# Fitting a nanobody to a bacterial heme-degrading domain

How can a binder cover exposed hydrophobic side chains while satisfying the charges and backbone groups beside them? This site on a bacterial heme-degrading domain-containing protein poses that problem, mixing tryptophan and leucine with aspartate, lysine and open loops.

Target sequence: MTGIDHAARTAELEAEEARLAFDRFDFAEAWAIGRRLVEAAPAPVAIRIQVADRVLFASALDGTSADNQVWLDLKSAAVRQFGHSTLWLHHRLRARGRTLAESPSIRTPMIDHGGGFPIRIGAQVVGIIGVSGLPHEDDHRLITSAIGAYRAERAG

Starting nanobody: EVQLVESGGGVVQPGGSLRLSCAASGFTSDDDFSYWYRQAAGIERELIAAILDENRTYYVDSVKGRFTISRDNSENTMYLQMNSLRAEDTGLYYCARSPEPDLGDELREYYRSWGQGTLVTVSS

Predicted starting complex, target first:
């Protein structure tokens, strides 16, 4: 993958997380965003939105399987461990020339590929939006696009 | 193009062991994800084990502690060591490789390389 500035991408993704933070997040937000994810998905995805351990929205579109639930678990574990999106983690590790295998505190299986996204209220991570089913950068973009559209709708 | 060939299946008694091999030929990448799936009769293929990177692995609960996935990049071969086998482990075992970890069914067939499967039968 020539030409990728992983450090710059990491900084962009960190800024993206801050811009997409919420004032509040409970069932109404999860429903609005979850429905947008279902409607916007260009191919079948599995979706899970949770605050702490409480699942607020879950769907598995036709054309997904139990595999996609495994990947949602792995993405959730990474967001919980690192407090950032799984795409941020992907680029962060590569910017430092490291892998998850070299991270000293990994006790739970997890993945450093896009599709796990932190729900932030201010600076605090309170939950996770997960998508599985697309190439990993597209999983990430599906989430951030849905949040962006939701936020634009509320601002207008 | 990548071709995957599984071997090592057979008939074994409960509590026994088998080691499955999956040889790859053609172009491969050390960064690919490596998987073992199994398919019991009348059931969809299920992921049972994966290599997530260099030394990190994932197992579903039903095989954790009994099965070990590994890969030898110099031999372009992945393995599944199966110990303490049970009747419910009976099925067709497939290996797979993919540059993308988490695809839906349609994209999975497009992006992944699959073997043809090797049969494991656990019976007394």
């Amino acid at each position: 993958m020539t030409g990728i500035d992983h450090a710059a991408r990491t900084a962009e993704l960190e800024a993206e997380e801050a811009r997409l933070a919420f004032d509040r997040f409970d069932f109404a937000e999860a429903w609005a965003i979850g429905r947008r994810l279902v409607e916007a998905a260009p191919a079948p995805v599995a979706i899970r939105i949770q605050v702490a351990d409480r699942v607020l929205f879950a769907s598995a579109l036709d054309g997904t399987s139990a595999d996609n639930q495994v990947w949602l678990d792995l993405k959730s574990a990474a967001v919980r461990q690192f407090g950032h999106s799984t795409l941020w983690l992907h680029h962060r590790l590569r910017a430092r020339g490291r892998t998850l295998a070299e991270s000293p505190s990994i006790r739970t299986p997890m993945i450093d590929h896009g599709g796990g996204f932190p729900i932030r209220i201010g600076a605090q991570v309170v939950g996770i939006i997960g998508v599985s089913g697309l190439p990993h950068e597209d999983d990430h973009r599906l989430i951030t696009s849905a949040i962006g559209a939701y936020r634009a709708e509320r601002a207008g | 193009e990548v071709q995957l060939v599984e071997s090592g299946g057979g008939v074994v008694q409960p509590g026994g062991s088998l080691r499955l091999s999956c040889a790859a030929s053609g172009f491969t990448s050390d960064d690919d994800f490596s998987y073992w799936y199994r398919q019991a009769a009348g059931i969809e293929r299920e992921l049972i084990a994966a290599i997530l990177d260099e030394n990190r692995t994932y197992y579903v609960d039903s095989v954790k502690g009994r099965f070990t996935i590994s890969r030898d990049n110099s031999e372009n071969t992945m393995y599944l060591q199966m110990n303490s086998l049970r009747a419910e482990d009976t099925g067709l075992y497939y290996c797979a490789r993919s540059p993308e970890p988490d695809l839906g069914d349609e994209l999975r067939e497009y992006y992944r390389s699959w073997g043809q499967g090797t049969l494991v039968t656990v019976s007394s």

Numbering runs sequentially along each chain, without an antibody scheme. All structures and outcomes here are computed predictions, and none is confirmed by experiment. Each step makes substitutions in the incumbent, the best design so far, and they carry forward only if the variant outperforms it.

## Step 1: F33H

What happens when histidine replaces this CDR1 phenylalanine?

The variant underperforms in silico. F33 lies against target I111 and H113, whereas H33 keeps only H113. The smaller, more polar ring probably covers the isoleucine less well.

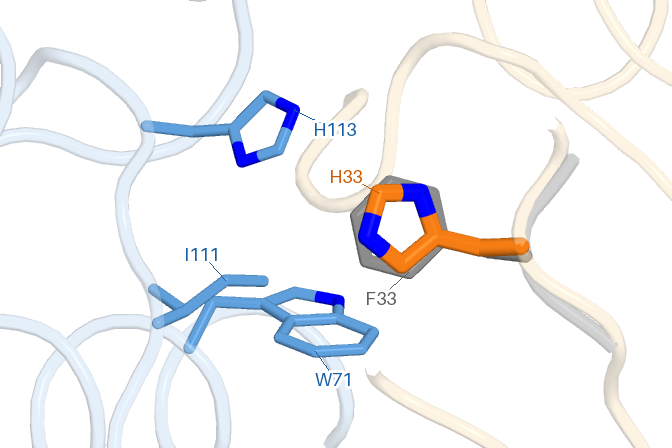
F33H near target W71, I111 and H113, with the old side chain gray, the new one orange and target residues blue. These views use one predicted model apiece and draw its polar contacts as dashes; the text counts only contacts that most of the models share.

## Step 2: L52G

How does the design respond to glycine at this CDR2 position?

L52G is predicted to be severely damaging. L52 rests on target W71 and L74, and without it no reliable binding pose emerges. Lost hydrophobic cover and a looser backbone are both plausible causes.

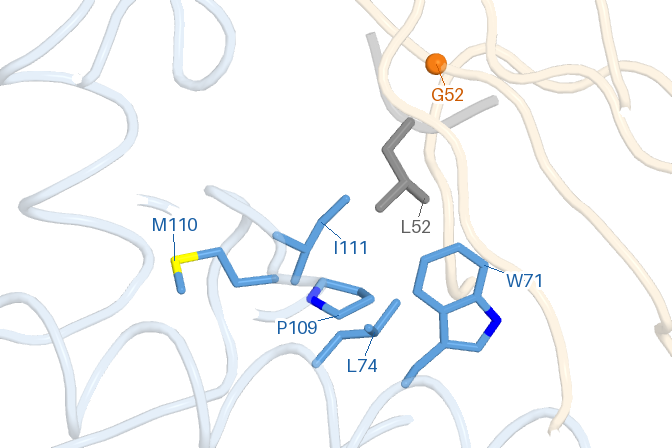
L52G laid onto the earlier pose, near target W71 and L74.

## Step 3: G104P and R112Y

What do a proline and a tyrosine do together in CDR3?

The pair is predicted to be tolerated, and the incumbent stays. P104 lacks glycine's amide hydrogen and trades a backbone hydrogen bond with target G133 for packing against G133, L134 and P135. Binder R112 grazes target D67 and W71, and Y112 only W71. The separate effects are unresolved.

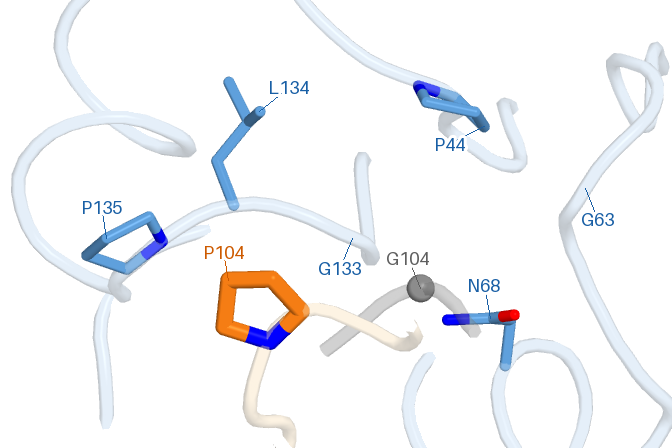
G104P beside target G133, L134 and P135.

## Step 4: F33Q and G104D

What follows from glutamine in CDR1 and aspartate in CDR3?

The variant underperforms badly in silico. It has no dependable pose, so the fate of F33's contacts with target I111 and H113, and of G104's bond to target G133, is unknown. Losing the ring, adding a charge, or both could be responsible.

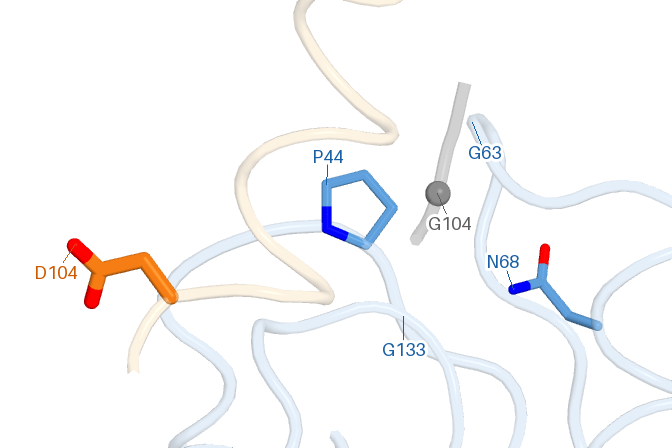
G104D laid onto the earlier pose, near target G63, N68 and G133.

## Step 5: L52F

How does an aromatic ring compare with leucine here?

Phenylalanine is predicted to be damaging. F52 still meets target W71 but loses L74, suggesting that this helical surface needs a particular shape as well as hydrophobicity.

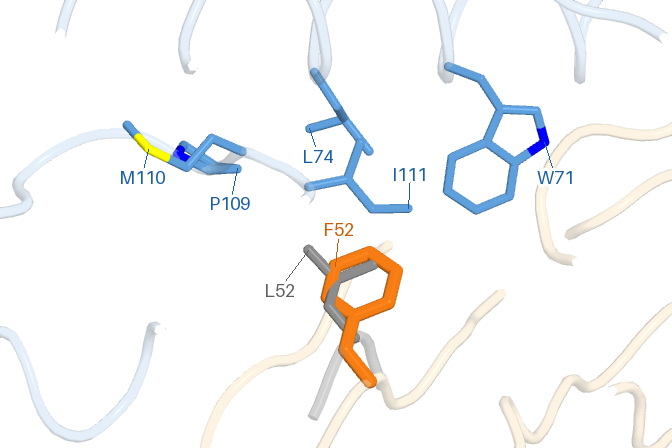
L52F beside target W71, L74 and P109.

## Step 6: D102I

What is the effect of exchanging a CDR3 acid for isoleucine?

D102I underperforms in silico by a wide margin. D102 forms a salt bridge with target K75, a hydrogen bond with S132 and a backbone bond with G133. I102 loses them all, retaining target W71 and touching D67. A branched hydrocarbon seems ill suited to these polar partners.

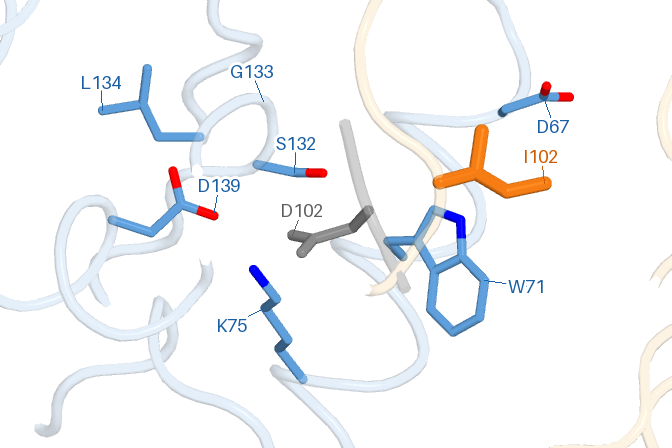
D102I among target D67, W71, K75, S132 and G133.

## Step 7: D102S

How does serine fare at the same position?

It outperforms in silico, and D102S joins the incumbent. S102 keeps the contacts with target W71, S132 and G133, replaces the K75 salt bridge with a hydrogen bond, and adds a backbone bond to S132. It also removes a negative charge near target D139, so it plausibly preserves polar bonding while relieving repulsion.

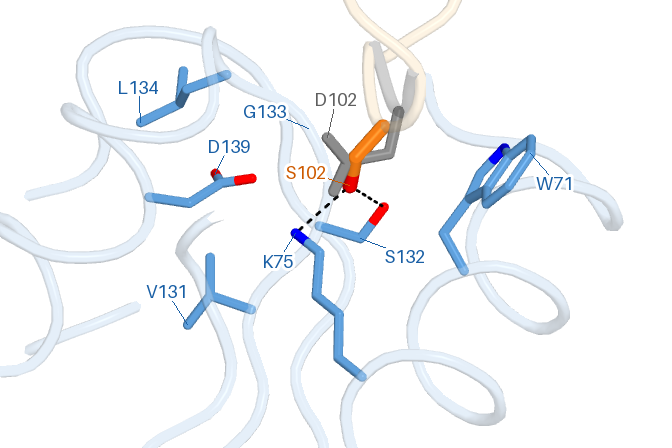
D102S among target K75, S132, G133 and D139.

## Step 8: N55Y and S102R

What comes of tyrosine in CDR2 with arginine in CDR3?

Together they are predicted to be highly damaging. Y55 settles against target A101, which N55 only skims. R102 reaches target W71 and P135 but gives up serine's bonds to K75, S132 and G133. A long cation beside target K75 is the likelier culprit, although neither substitution is tested alone.

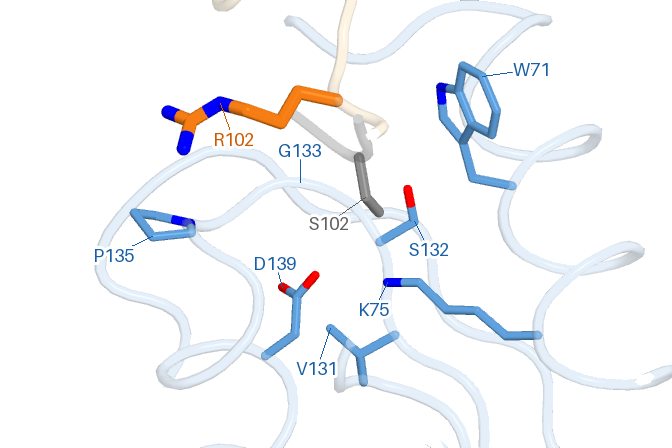
S102R near target W71, K75, S132 and P135.

## Step 9: P101L

What changes when this CDR3 proline becomes leucine?

The design underperforms heavily in silico. P101 sits against target W71 and H113, while L101 keeps W71 but exchanges H113 for I111. Binder L52 also loses target W71 and L74. Proline's compact ring may shape the loop while leaving room for its neighbors.

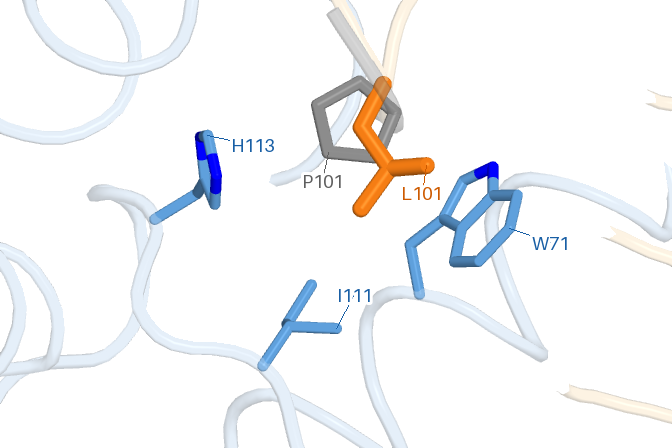
P101L beside target W71, I111 and H113.

## Step 10: R56Q

How does a neutral amide compare with this CDR2 arginine?

R56Q is predicted to be tolerated and is not retained. Packing shifts from target L100 and A101 to P109, while the hydrogen bond to the M110 backbone survives. Donating that bond may matter more than carrying a charge.

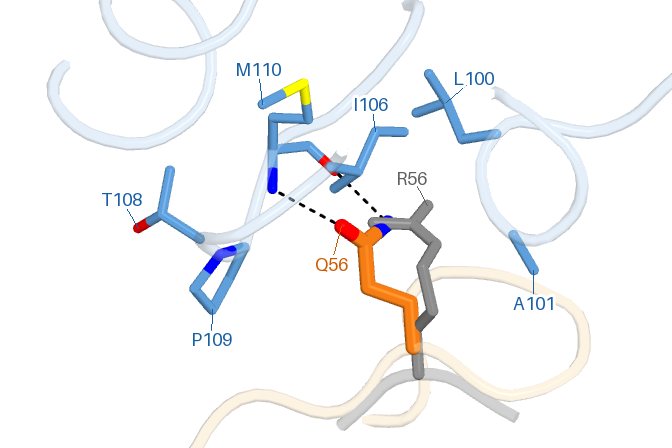
R56Q near target L100, A101, P109 and M110.

## Step 11: R112Y

What does this CDR3 tyrosine do on its own?

It is predicted to be advantageous, and the incumbent now carries D102S and R112Y. The contacts do not explain the gain well: R112 only brushes target D67 and W71, and Y112 only W71. The effect may be indirect, since binder P101 gains target I111, though it loses a backbone bond to W71.

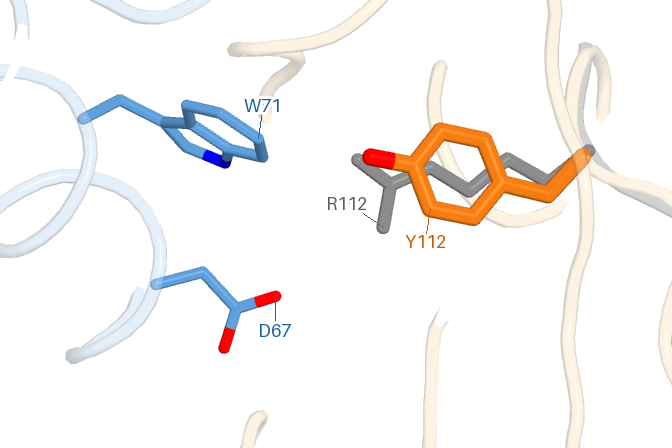
R112Y near target D67 and W71.

## Step 12: F33S and D105S

How does the design take to serines in CDR1 and CDR3?

It underperforms sharply in silico. In the incumbent, F33 covers target I111 and H113, while D105 lies along G63 and T64 and bonds to G63 and S65. The variant cannot be placed with confidence, so the loss cannot be assigned to either site.

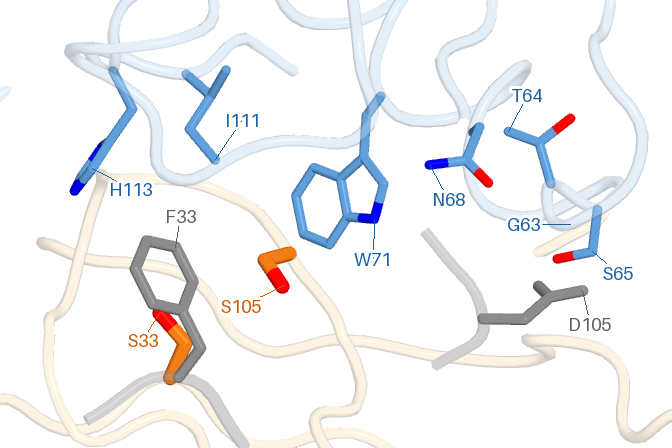
D105S and F33S laid onto the earlier pose, with target G63, S65, I111 and H113.

## Step 13: G104S

What happens when this CDR3 glycine gains a small polar side chain?

Serine is predicted to be tolerated, leaving the incumbent unchanged. S104 keeps the backbone bond to target G133 and adds packing and hydrogen bonds at P44 and G133. These may merely repay the cost of taking a hydroxyl out of water.

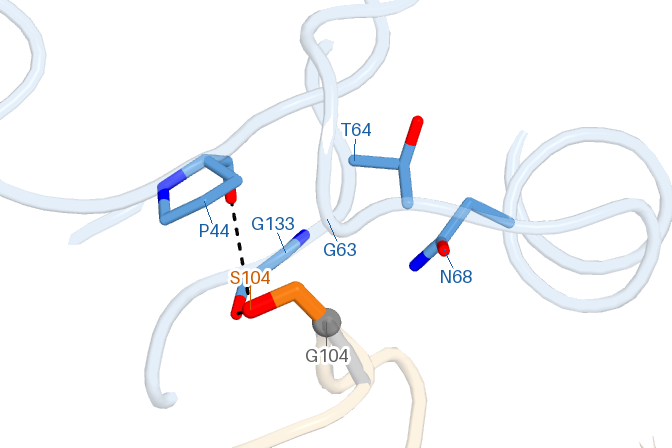
G104S beside target P44 and G133.

## Step 14: L103Y and R108K

What results from tyrosine and lysine at these CDR3 positions?

The pair outperforms in silico, and both enter the incumbent. Like leucine, Y103 lies on target L134 and P135 and bonds through its backbone to N68. K108 retains arginine's salt bridge to target D67 and hydrogen bond to S65, but drops its D67 packing and N68 bond. The broader ring may cover the loop better, though the contacts give no clear reason and neither substitution can be credited alone.

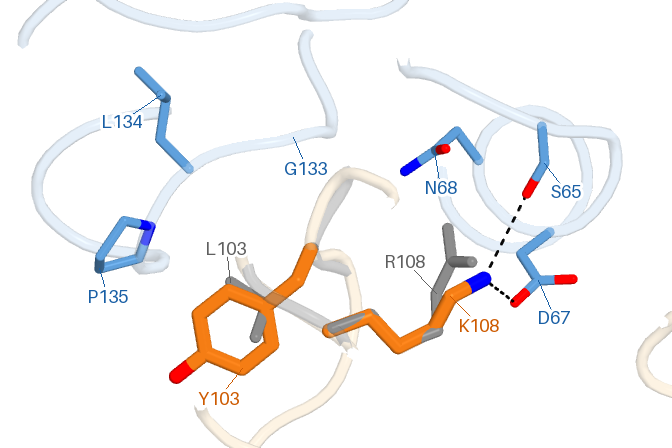
L103Y and R108K with target S65, D67, N68, L134 and P135.

## Step 15: L52V and D105T

How do beta-branched residues fare in CDR2 and CDR3?

The combination is predicted to be damaging. L52 now touches target W71, L74 and P109, whereas the shorter V52 makes no lasting contact. T105 still bonds to target G63 but loses aspartate's S65 bond and its packing along G63 and T64. Either loss could contribute.

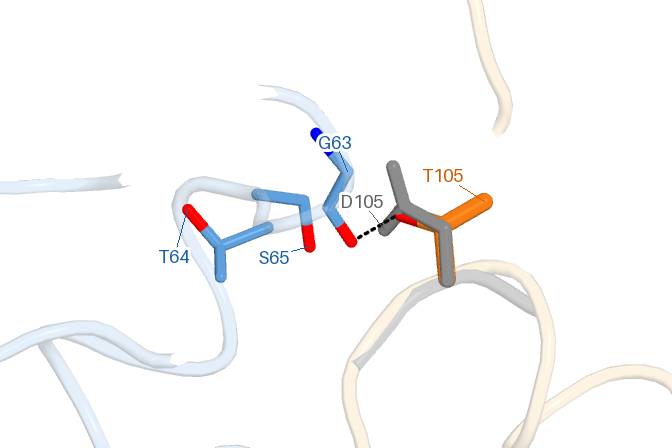
D105T beside target G63, T64 and S65.

## Step 16: L52V and D53R

What if the valine comes with a neighboring CDR2 arginine?

This variant also underperforms in silico. V52 again loses leucine's contacts, and R53 merely grazes target T99, where D53 rests on A101. The repetition casts suspicion on valine without isolating it.

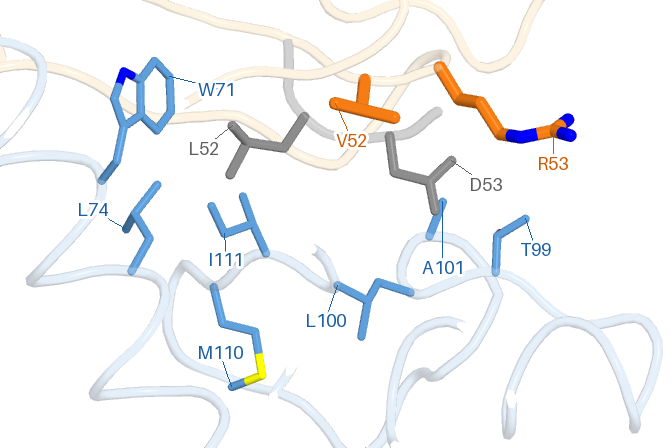
L52V and D53R near target W71, L74, T99 and A101.

## Step 17: Y58N

What is the effect of asparagine in place of this CDR2 tyrosine?

Y58N is predicted to be strongly damaging. Y58 spans target V70, L74 and P109, and the variant yields no trustworthy pose. A short amide probably cannot cover that hydrophobic patch.

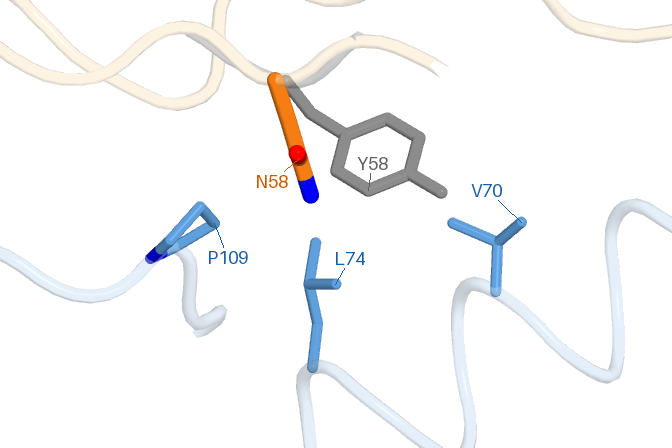
Y58N laid onto the earlier pose, near target V70, L74 and P109.

## Step 18: E54F

How does phenylalanine compare with this CDR2 glutamate?

The variant is about level with the incumbent in silico and is not kept. E54 has no consistent partner, while F54 leans on target T99 and A101. Extra contact here appears to add little.

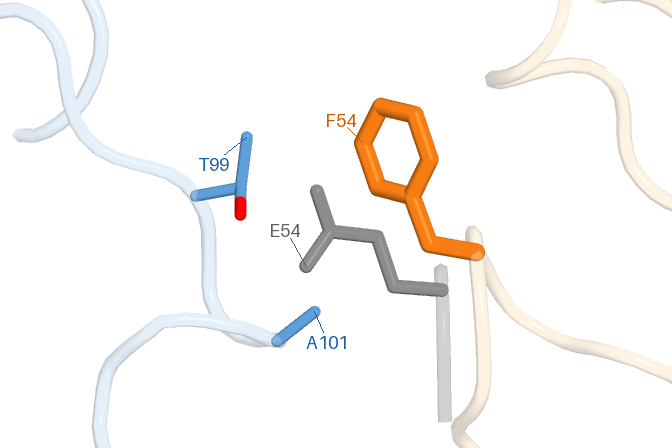
E54F beside target T99 and A101.

## The resulting design

The best design carries D102S, L103Y, R108K and R112Y. It far outperforms the starting nanobody in silico, and its interface is predicted with confidence.

Final sequence: EVQLVESGGGVVQPGGSLRLSCAASGFTSDDDFSYWYRQAAGIERELIAAILDENRTYYVDSVKGRFTISRDNSENTMYLQMNSLRAEDTGLYYCARSPEPSYGDELKEYYYSWGQGTLVTVSS

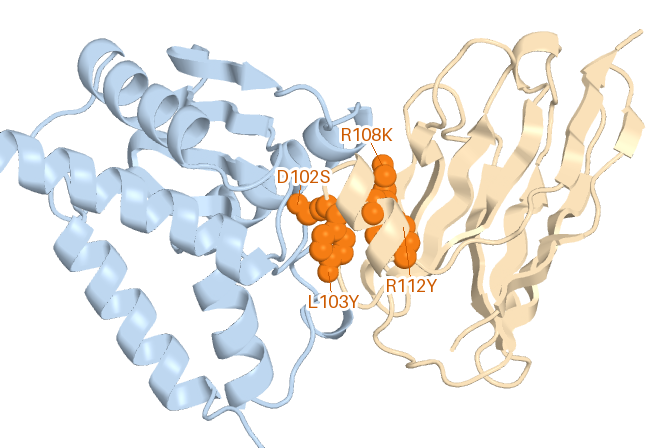
The final complex, with the target pale blue, the binder pale orange and the side chains that differ from the start as orange spheres.

## What does this target want from a binder?

The predictions favor well-fitted hydrophobic cover around target W71. Binder F33 covers target I111 and H113, binder P101 meets W71 and H113, and binder L52 and Y58 share the patch around target L74 and P109. Aromatic rings at 33 and 58, leucine at 52 and proline at 101 are preferred to every alternative tried.

In CDR3, they favor a small, neutral hydrogen bonder at 102, facing target K75 and S132. The best design also keeps backbone bonds to target G133 and G63, with binder D105 bonding to target S65. Tyrosine at 103 and lysine at 108, the latter opposite target D67, are favored as a pair, and tyrosine at 112 helps for unclear reasons.

Binder positions 54, 56 and 104 accept some variation without predicted gain. The changes to avoid are shrinking or enlarging L52, replacing the rings at 33 and 58 with more polar groups, exchanging P101 for leucine, and placing a bulky side chain at 102.